The target was a PBS lyase HEAT domain repeat-containing protein from Virgisporangium ochraceum, possibly a single domain of it. The site lay near the N-terminus and was largely helical and nonpolar.

Target sequence: MQQAIATTLGHLADPRAVGLLGRWRTHPQVQVRWSVCLALTPLAADDADALRHLVELTRDPHPPVRDWAYFGLYQTGQDTAQVRHALIAPDR

Starting minibinder, 94 residues: SELVELKLRLVLRVKDGEIYAEDLDSGEPVKKIPSIEDLLELYEEGANEAMDRAREFAAENPEYRFVSLEMTADPIPGEKQAVEVTFTATVRRN

Co-folded model of the target and the binder:
Amino acid sequence: MQQAIATTLGHLADPRAVGLLGRWRTHPQVQVRWSVCLALTPLAADDADALRHLVELTRDPHPPVRDWAYFGLYQTGQDTAQVRHALIAPDR
Amino acid sequence: SELVELKLRLVLRVKDGEIYAEDLDSGEPVKKIPSIEDLLELYEEGANEAMDRAREFAAENPEYRFVSLEMTADPIPGEKQAVEVTFTATVRRN
Repeated sequence: MQQAIATTLGHLADPRAVGLLGRWRTHPQVQVRWSVCLALTPLAADDADALRHLVELTRDPHPPVRDWAYFGLYQTGQDTAQVRHALIAPDR
Repeated sequence: SELVELKLRLVLRVKDGEIYAEDLDSGEPVKKIPSIEDLLELYEEGANEAMDRAREFAAENPEYRFVSLEMTADPIPGEKQAVEVTFTATVRRN
């Protein structure tokens, strides 16, 4: 259920979802965390909390989650120290 | 084994910063969803309805058994900020 909710929130791209998506960035199910990365991506260009959550997901223990978080950061076009640091993290 | 799928389909759209829900199968008017919490409740209600339909089907068709409940969310072609949500309860003939 929560994976489908996260996927829905990604398609809606409504900024009211940022709080819930942020709380789910540490969800025990990989599929939920993966869907959170995808849902945060369209929000991160205009929402600083969404961007911060996506940066934190670049350090997820599961490699595909990290890969989607990096892809989302790349798509935002943000050039901040926070994003640059995440993109060159030593242990991917 | 023969499978029967019992589906509930909703469309969610953002319009002018508000979330609206339409039940594709009921003909009821489009409903405003005022919060993310109400959206979570809508998912619980949809899941419960799909399960109720599966239980009713199995009661009327004793050779069938419940297998699964799945929820999917698919983009709507040509529409931004819209999604079709499907609750699928599956029963199988043994």

All structures were computer models, and every effect on binding was predicted from those models rather than measured.

The binder's first helix carried I36 against target R16, A17 and L20, L40 against target I5 and L20, and Y43 and E44 against the target's N-terminal end. Binder L12, V14, I19, Q81 and V83 surrounded target L12, while binder M71, A73 and P75 ran alongside target M1, T7, T8 and H11. Target R16 formed a salt bridge with binder E18 and a hydrogen bond with the backbone of binder G17.

Each mutant carried swaps in the binder and was compared with the parent, the best design up to that point.

## Mutant 1: M71→L/A73→F

After M71→L/A73→F, the binder was predicted to bind far more loosely. On the binder's third strand, L71 only grazed target M1, where methionine had packed, and F73 lay against target A4 and T7 instead of T7 and T8. Binder V83 also lost target T8 and L12. The ring may have pushed the sheet away, although neither swap was tested alone.

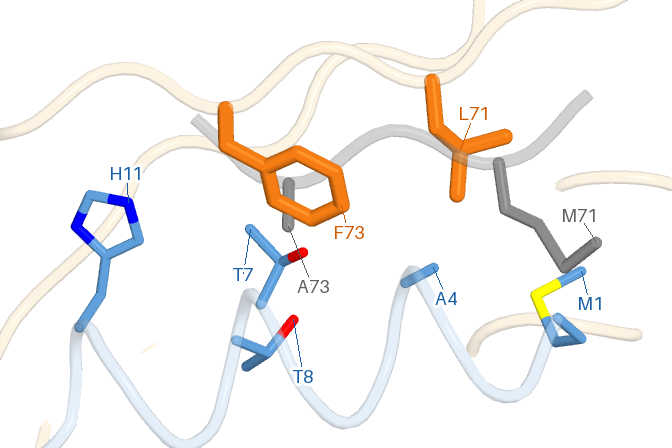
M71→L/A73→F near target M1, A4, T7, T8 and H11, with old side chains gray, new ones orange and target residues blue. These views use one predicted model apiece and draw its polar contacts as dashes; the description keeps to bonds found in a majority of the models.

## Mutant 2: I19→N/Y43→V

With I19→N/Y43→V, the binder ranked below the parent in predicted binding. On the second strand, N19 traded packing on target L12 for a hydrogen bond to target D14. Binder Y43 had covered target M1, A4, I5 and T8, whereas valine reached only I5. Either loss of nonpolar coverage could have been responsible.

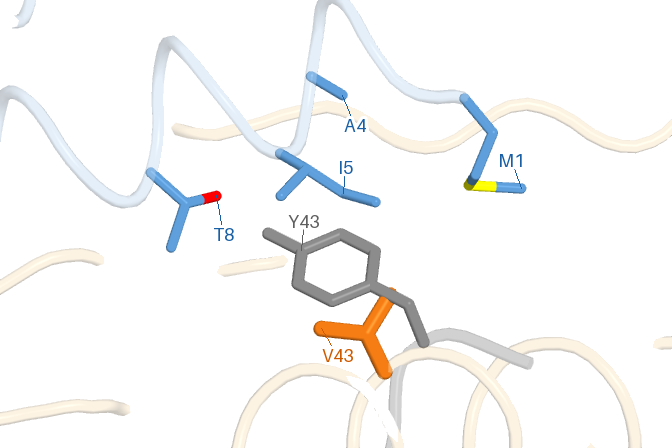
Y43→V beside target M1, A4, I5 and T8.

## Mutant 3: I19→V/I36→F

The predicted effect of I19→V/I36→F on binding was a large reduction. The complex could not be modelled reliably, leaving the new contacts unknown. Shortening binder I19 beside target L12, or forcing a ring against target R16, A17 and L20, may have spoiled the fit.

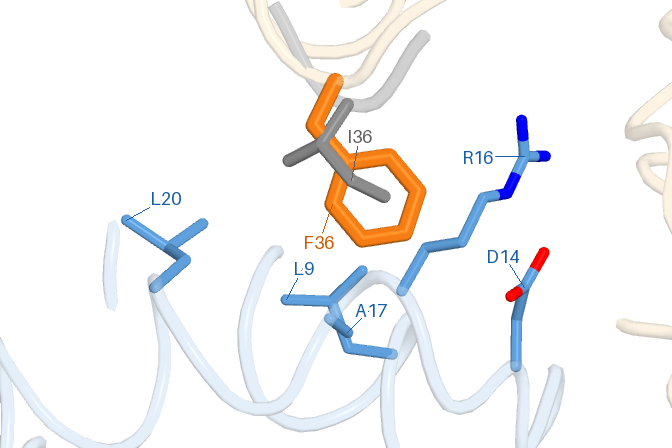
I36→F with target L9, D14, R16, A17 and L20.

## Mutant 4: V14→N

V14→N made the binder neither tighter nor looser in the prediction. This first-strand residue still packed on target L12 and added a hydrogen bond to its backbone. Target R16 lost its links to binder G17 and E18 but bonded to the backbone of binder P34, and binder Q81 lost its bond to target A13. Gains and losses apparently balanced, and the swap was not kept.

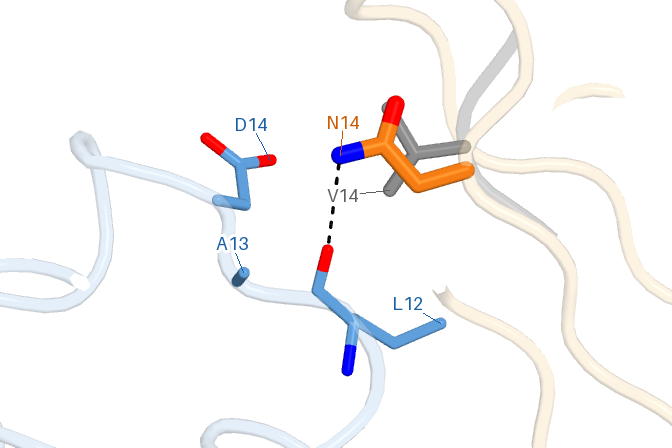
V14→N next to target L12, A13 and D14.

## Mutant 5: V83→Y

After V83→Y, the binder was expected to bind much more weakly. Valine on the binder's fourth strand had nestled among target T8, H11 and L12. Tyrosine gave no dependable binding arrangement, plausibly because its ring was too large for that space.

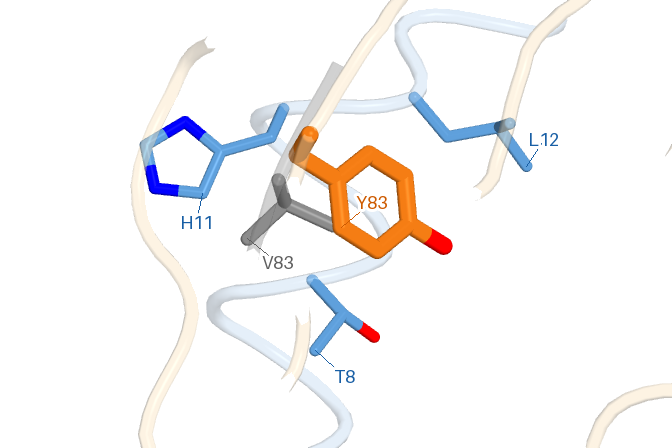
V83→Y with target T8, H11 and L12.

## Mutant 6: R13→E/L40→F

With R13→E/L40→F, predicted binding fell far below the parent's. Binder residue 13 only brushed target L12 with either charge. F40 kept target I5 and L20 and reached W24, but binder L12 lost target L12 and binder Y43 stopped packing on target T8. The ring may have shifted the helix, though a charge effect could not be excluded.

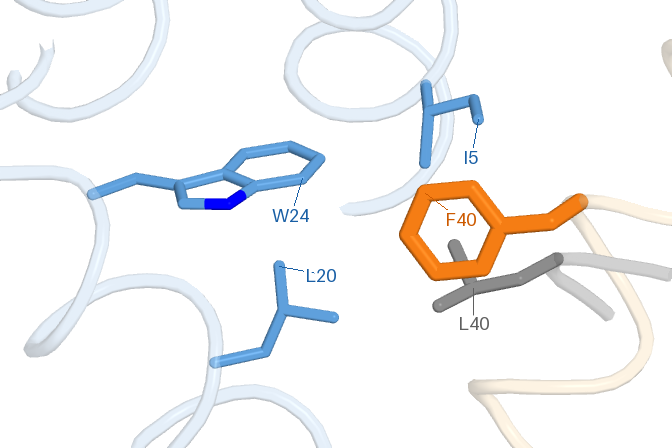
L40→F beside target I5, L20 and W24.

## Mutant 7: L39→F/V83→I

The computed effect of L39→F/V83→I was a large reduction in binding. L39, on the binder's first helix, had scarcely met the target, whereas F39 packed on target I5, T8 and L9. I83 kept valine's partners. Binder G17 lost its bond to target R16 and binder A73 lost target T8, suggesting that the added bulk disturbed the fit.

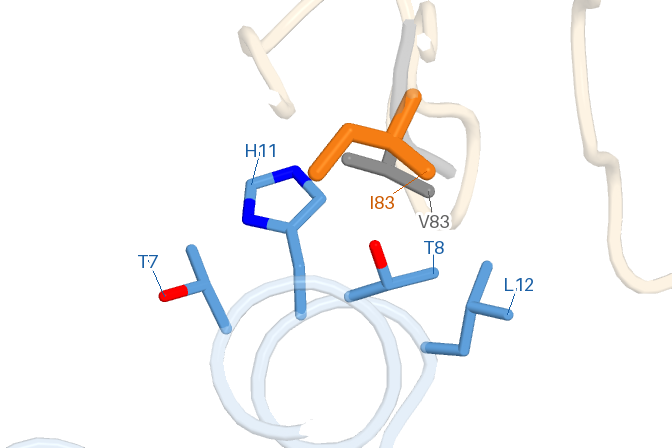
V83→I among target T7, T8, H11 and L12.

## Mutant 8: Q81→I

Q81→I made the binder far looser in the model. Glutamine in this binder loop had hydrogen-bonded to the backbone of target L12 and A13. Isoleucine still packed on target L12 but had no amide to make those bonds, which probably explained the loss. Binder V83 also slipped off target T8.

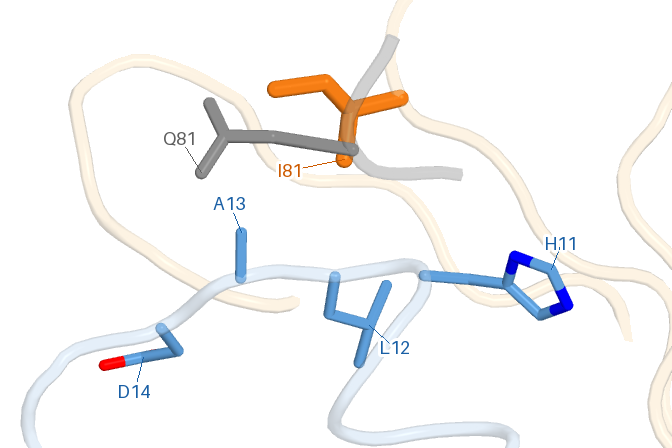
Q81→I near target H11, L12, A13 and D14.

## Mutant 9: L39→M

After L39→M, the binder was predicted to bind more loosely. Methionine packed on target L9, which leucine had only skimmed. The contacts did not explain the decline.

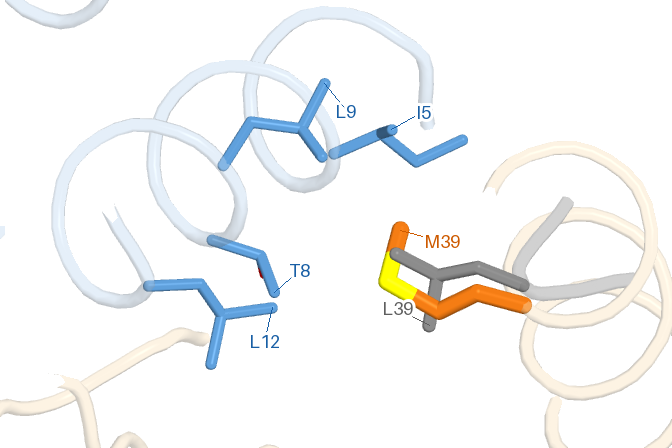
L39→M with target I5, T8, L9 and L12, the old binder overlaid on the new pose.

## Mutant 10: Y43→F

With Y43→F, the binder ranked above the parent in predicted binding. Phenylalanine gave up the hydrogen bond to target T8 and the packing on target M1 and A4, but stayed on I5 and T8, while binder M71 gained target I5. The hydroxyl's bond may not have repaid the cost of burying a polar group on this mostly nonpolar surface. This mutant became the parent.

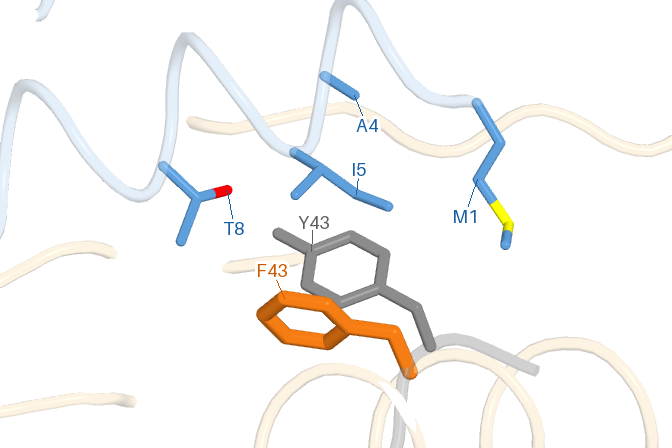
Y43→F beside target M1, A4, I5 and T8.

## Mutant 11: Q81→D/V83→F

The predicted effect of Q81→D/V83→F was a large drop in binding. Binder D81, shorter than glutamine and unable to donate hydrogen bonds, made no lasting target contact. F83 still met target H11 and L12, but binder G17 and E18 lost target R16, and binder A73 lost target T7. Both swaps resembled earlier unfavorable ones, so neither could be singled out.

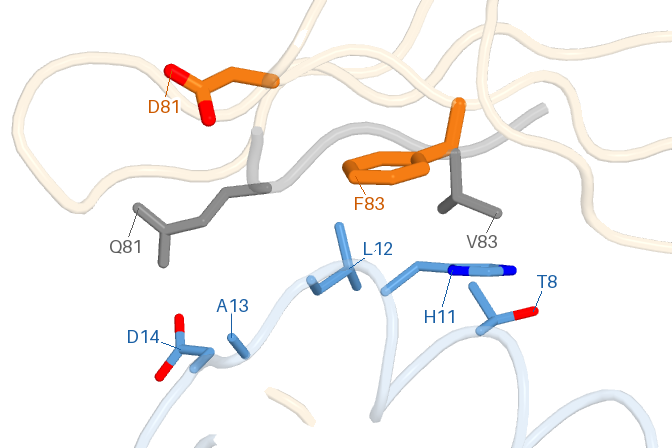
Q81→D/V83→F with target T8, H11, L12, A13 and D14.

## Mutant 12: M71→I/V83→A

M71→I/V83→A made the binder tighter in the prediction. Both residues touched less: I71 kept target M1 and A4 but lost I5, and A83 kept target H11 but lost L12. Elsewhere, binder I19, I36 and F43 regained target L12, L20 and M1, respectively. The more compact side chains may have let the surfaces settle together, though their shares could not be separated. Both swaps joined Y43→F in the new parent.

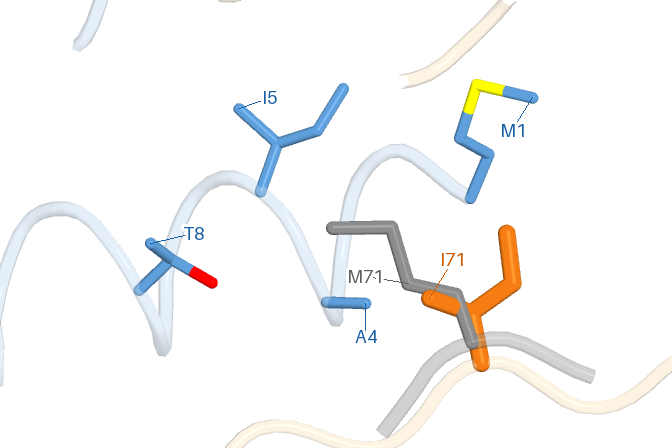
M71→I near target M1, A4, I5 and T8.

## Mutant 13: P34→M/Q81→L

After P34→M/Q81→L, the binder was expected to bind more weakly. The backbone of binder loop residue M34 bonded to target R16, which proline had only grazed, while binder G17 lost its own bond there. Binder L81 lost glutamine's bonds to target L12 and A13 and made only glancing contact. This was consistent with a need for the amide, although M34 may also have contributed.

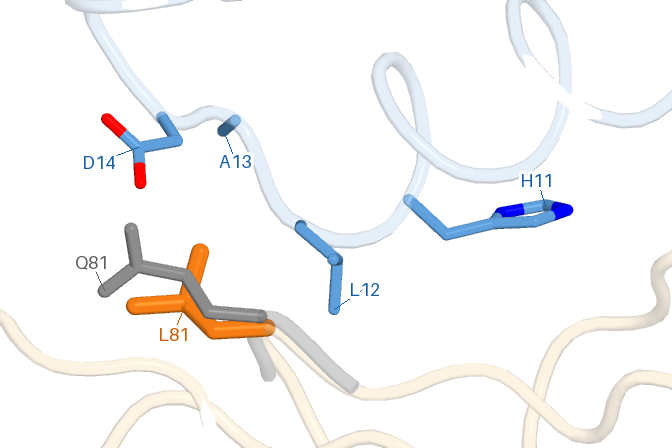
Q81→L beside target H11, L12, A13 and D14.

## Mutant 14: D52→A

With D52→A, the binder ranked alongside the parent in predicted binding. This position, farther along the binder's first helix, had no stable target contact before or after, so its charge probably mattered little. The parent was retained.

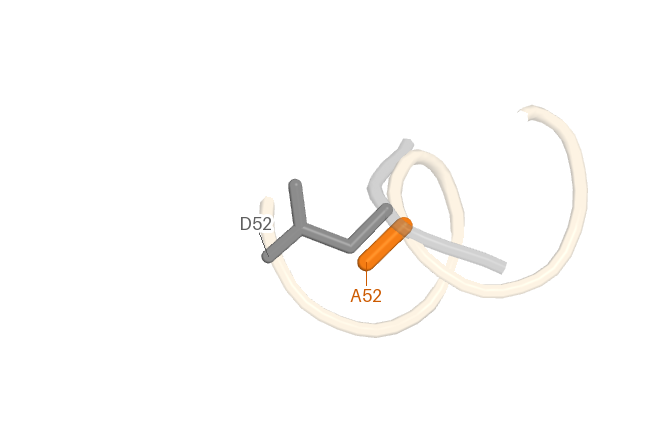
D52→A, with no target residue close enough to draw.

## Mutant 15: V67→D

The computed effect of V67→D on binding was neutral. The swap placed a charge on the binder's third strand, but neither side chain engaged the target. It was not carried forward.

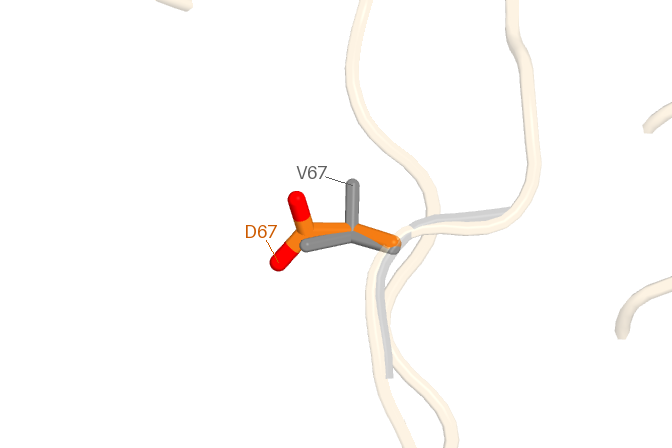
V67→D, with no target residue near enough to show.

## Mutant 16: D25→N/R53→N

D25→N/R53→N left predicted binding about where it was. The swaps removed opposite charges from a binder loop and the first helix, both away from the interface, and were not adopted.

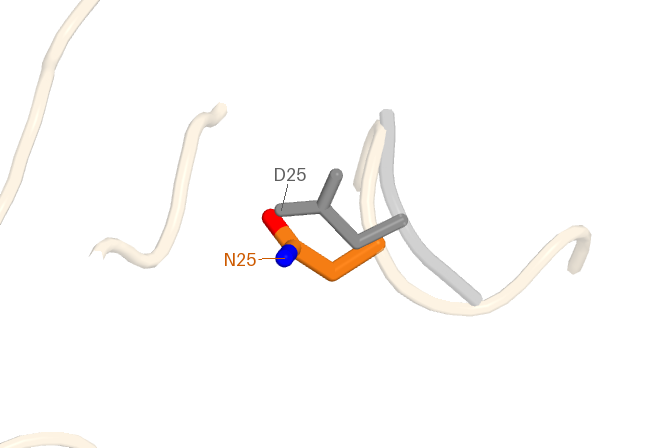
D25→N, with no target residue within drawing range.

## Mutant 17: T86→V/T90→I

After T86→V/T90→I, the binder was predicted to bind as before. These branched residues suited the binder's fourth strand but, like the threonines, made no persistent target contact. The parent stood.

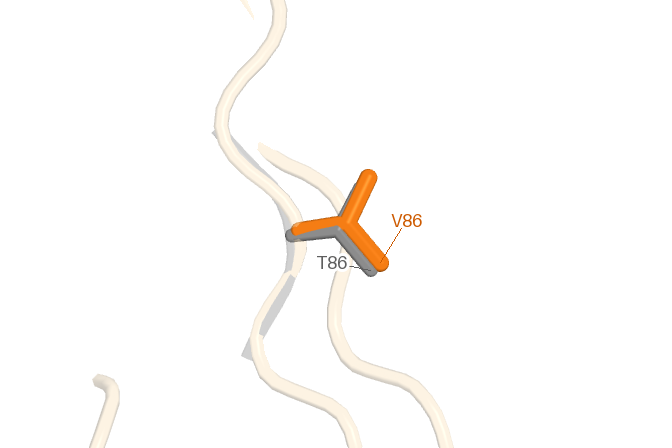
T86→V, with no target residue nearby to display.

## Final design and preferences of the target

The best design was mutant 12, which differed from the start by Y43→F/M71→I/V83→A. It was predicted to bind more tightly than the start, with a confidently modelled interface.

Final sequence: SELVELKLRLVLRVKDGEIYAEDLDSGEPVKKIPSIEDLLELFEEGANEAMDRAREFAAENPEYRFVSLEITADPIPGEKQAAEVTFTATVRRN

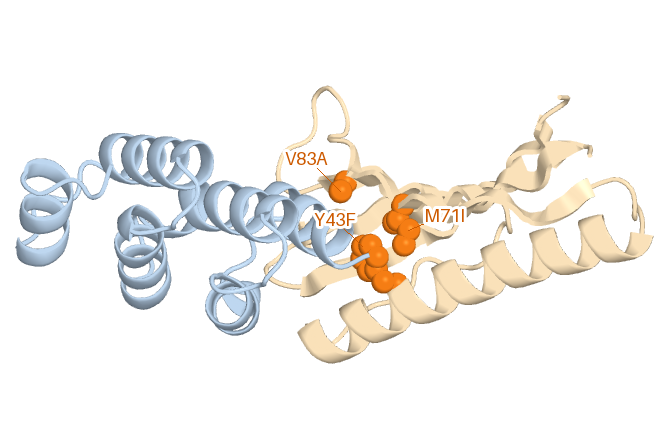
The final complex, with the target pale blue, the binder pale orange and side chains that differ from the start as orange spheres.

The predictions favored a close, mostly nonpolar fit. On the binder's helix, this meant aliphatic I36 and L40 over target L20 and its neighbors, a lightly engaged L39, and a ring without a hydroxyl at position 43, covering target M1, A4, I5 and T8. On the sheet and adjoining loop, compact I71, A73, P75, A83 and V85 followed the target from M1 to H11, while binder L12, V14 and I19 enclosed target L12.

The clearest polar preference was for binder Q81, whose amide bonded to the target backbone; every mutant replacing it had weaker predicted binding. Binder G17 and E18 held target R16, although one mutant lost both links without a net penalty, and binder position 14 tolerated asparagine.

The predictions argued against added bulk. Every mutant with a new ring at binder position 36, 39, 40, 73 or 83 fared far worse, though only V83→Y was tested alone. Extra contacts at a swapped residue did not ensure tighter predicted binding, and swaps away from the interface made little difference.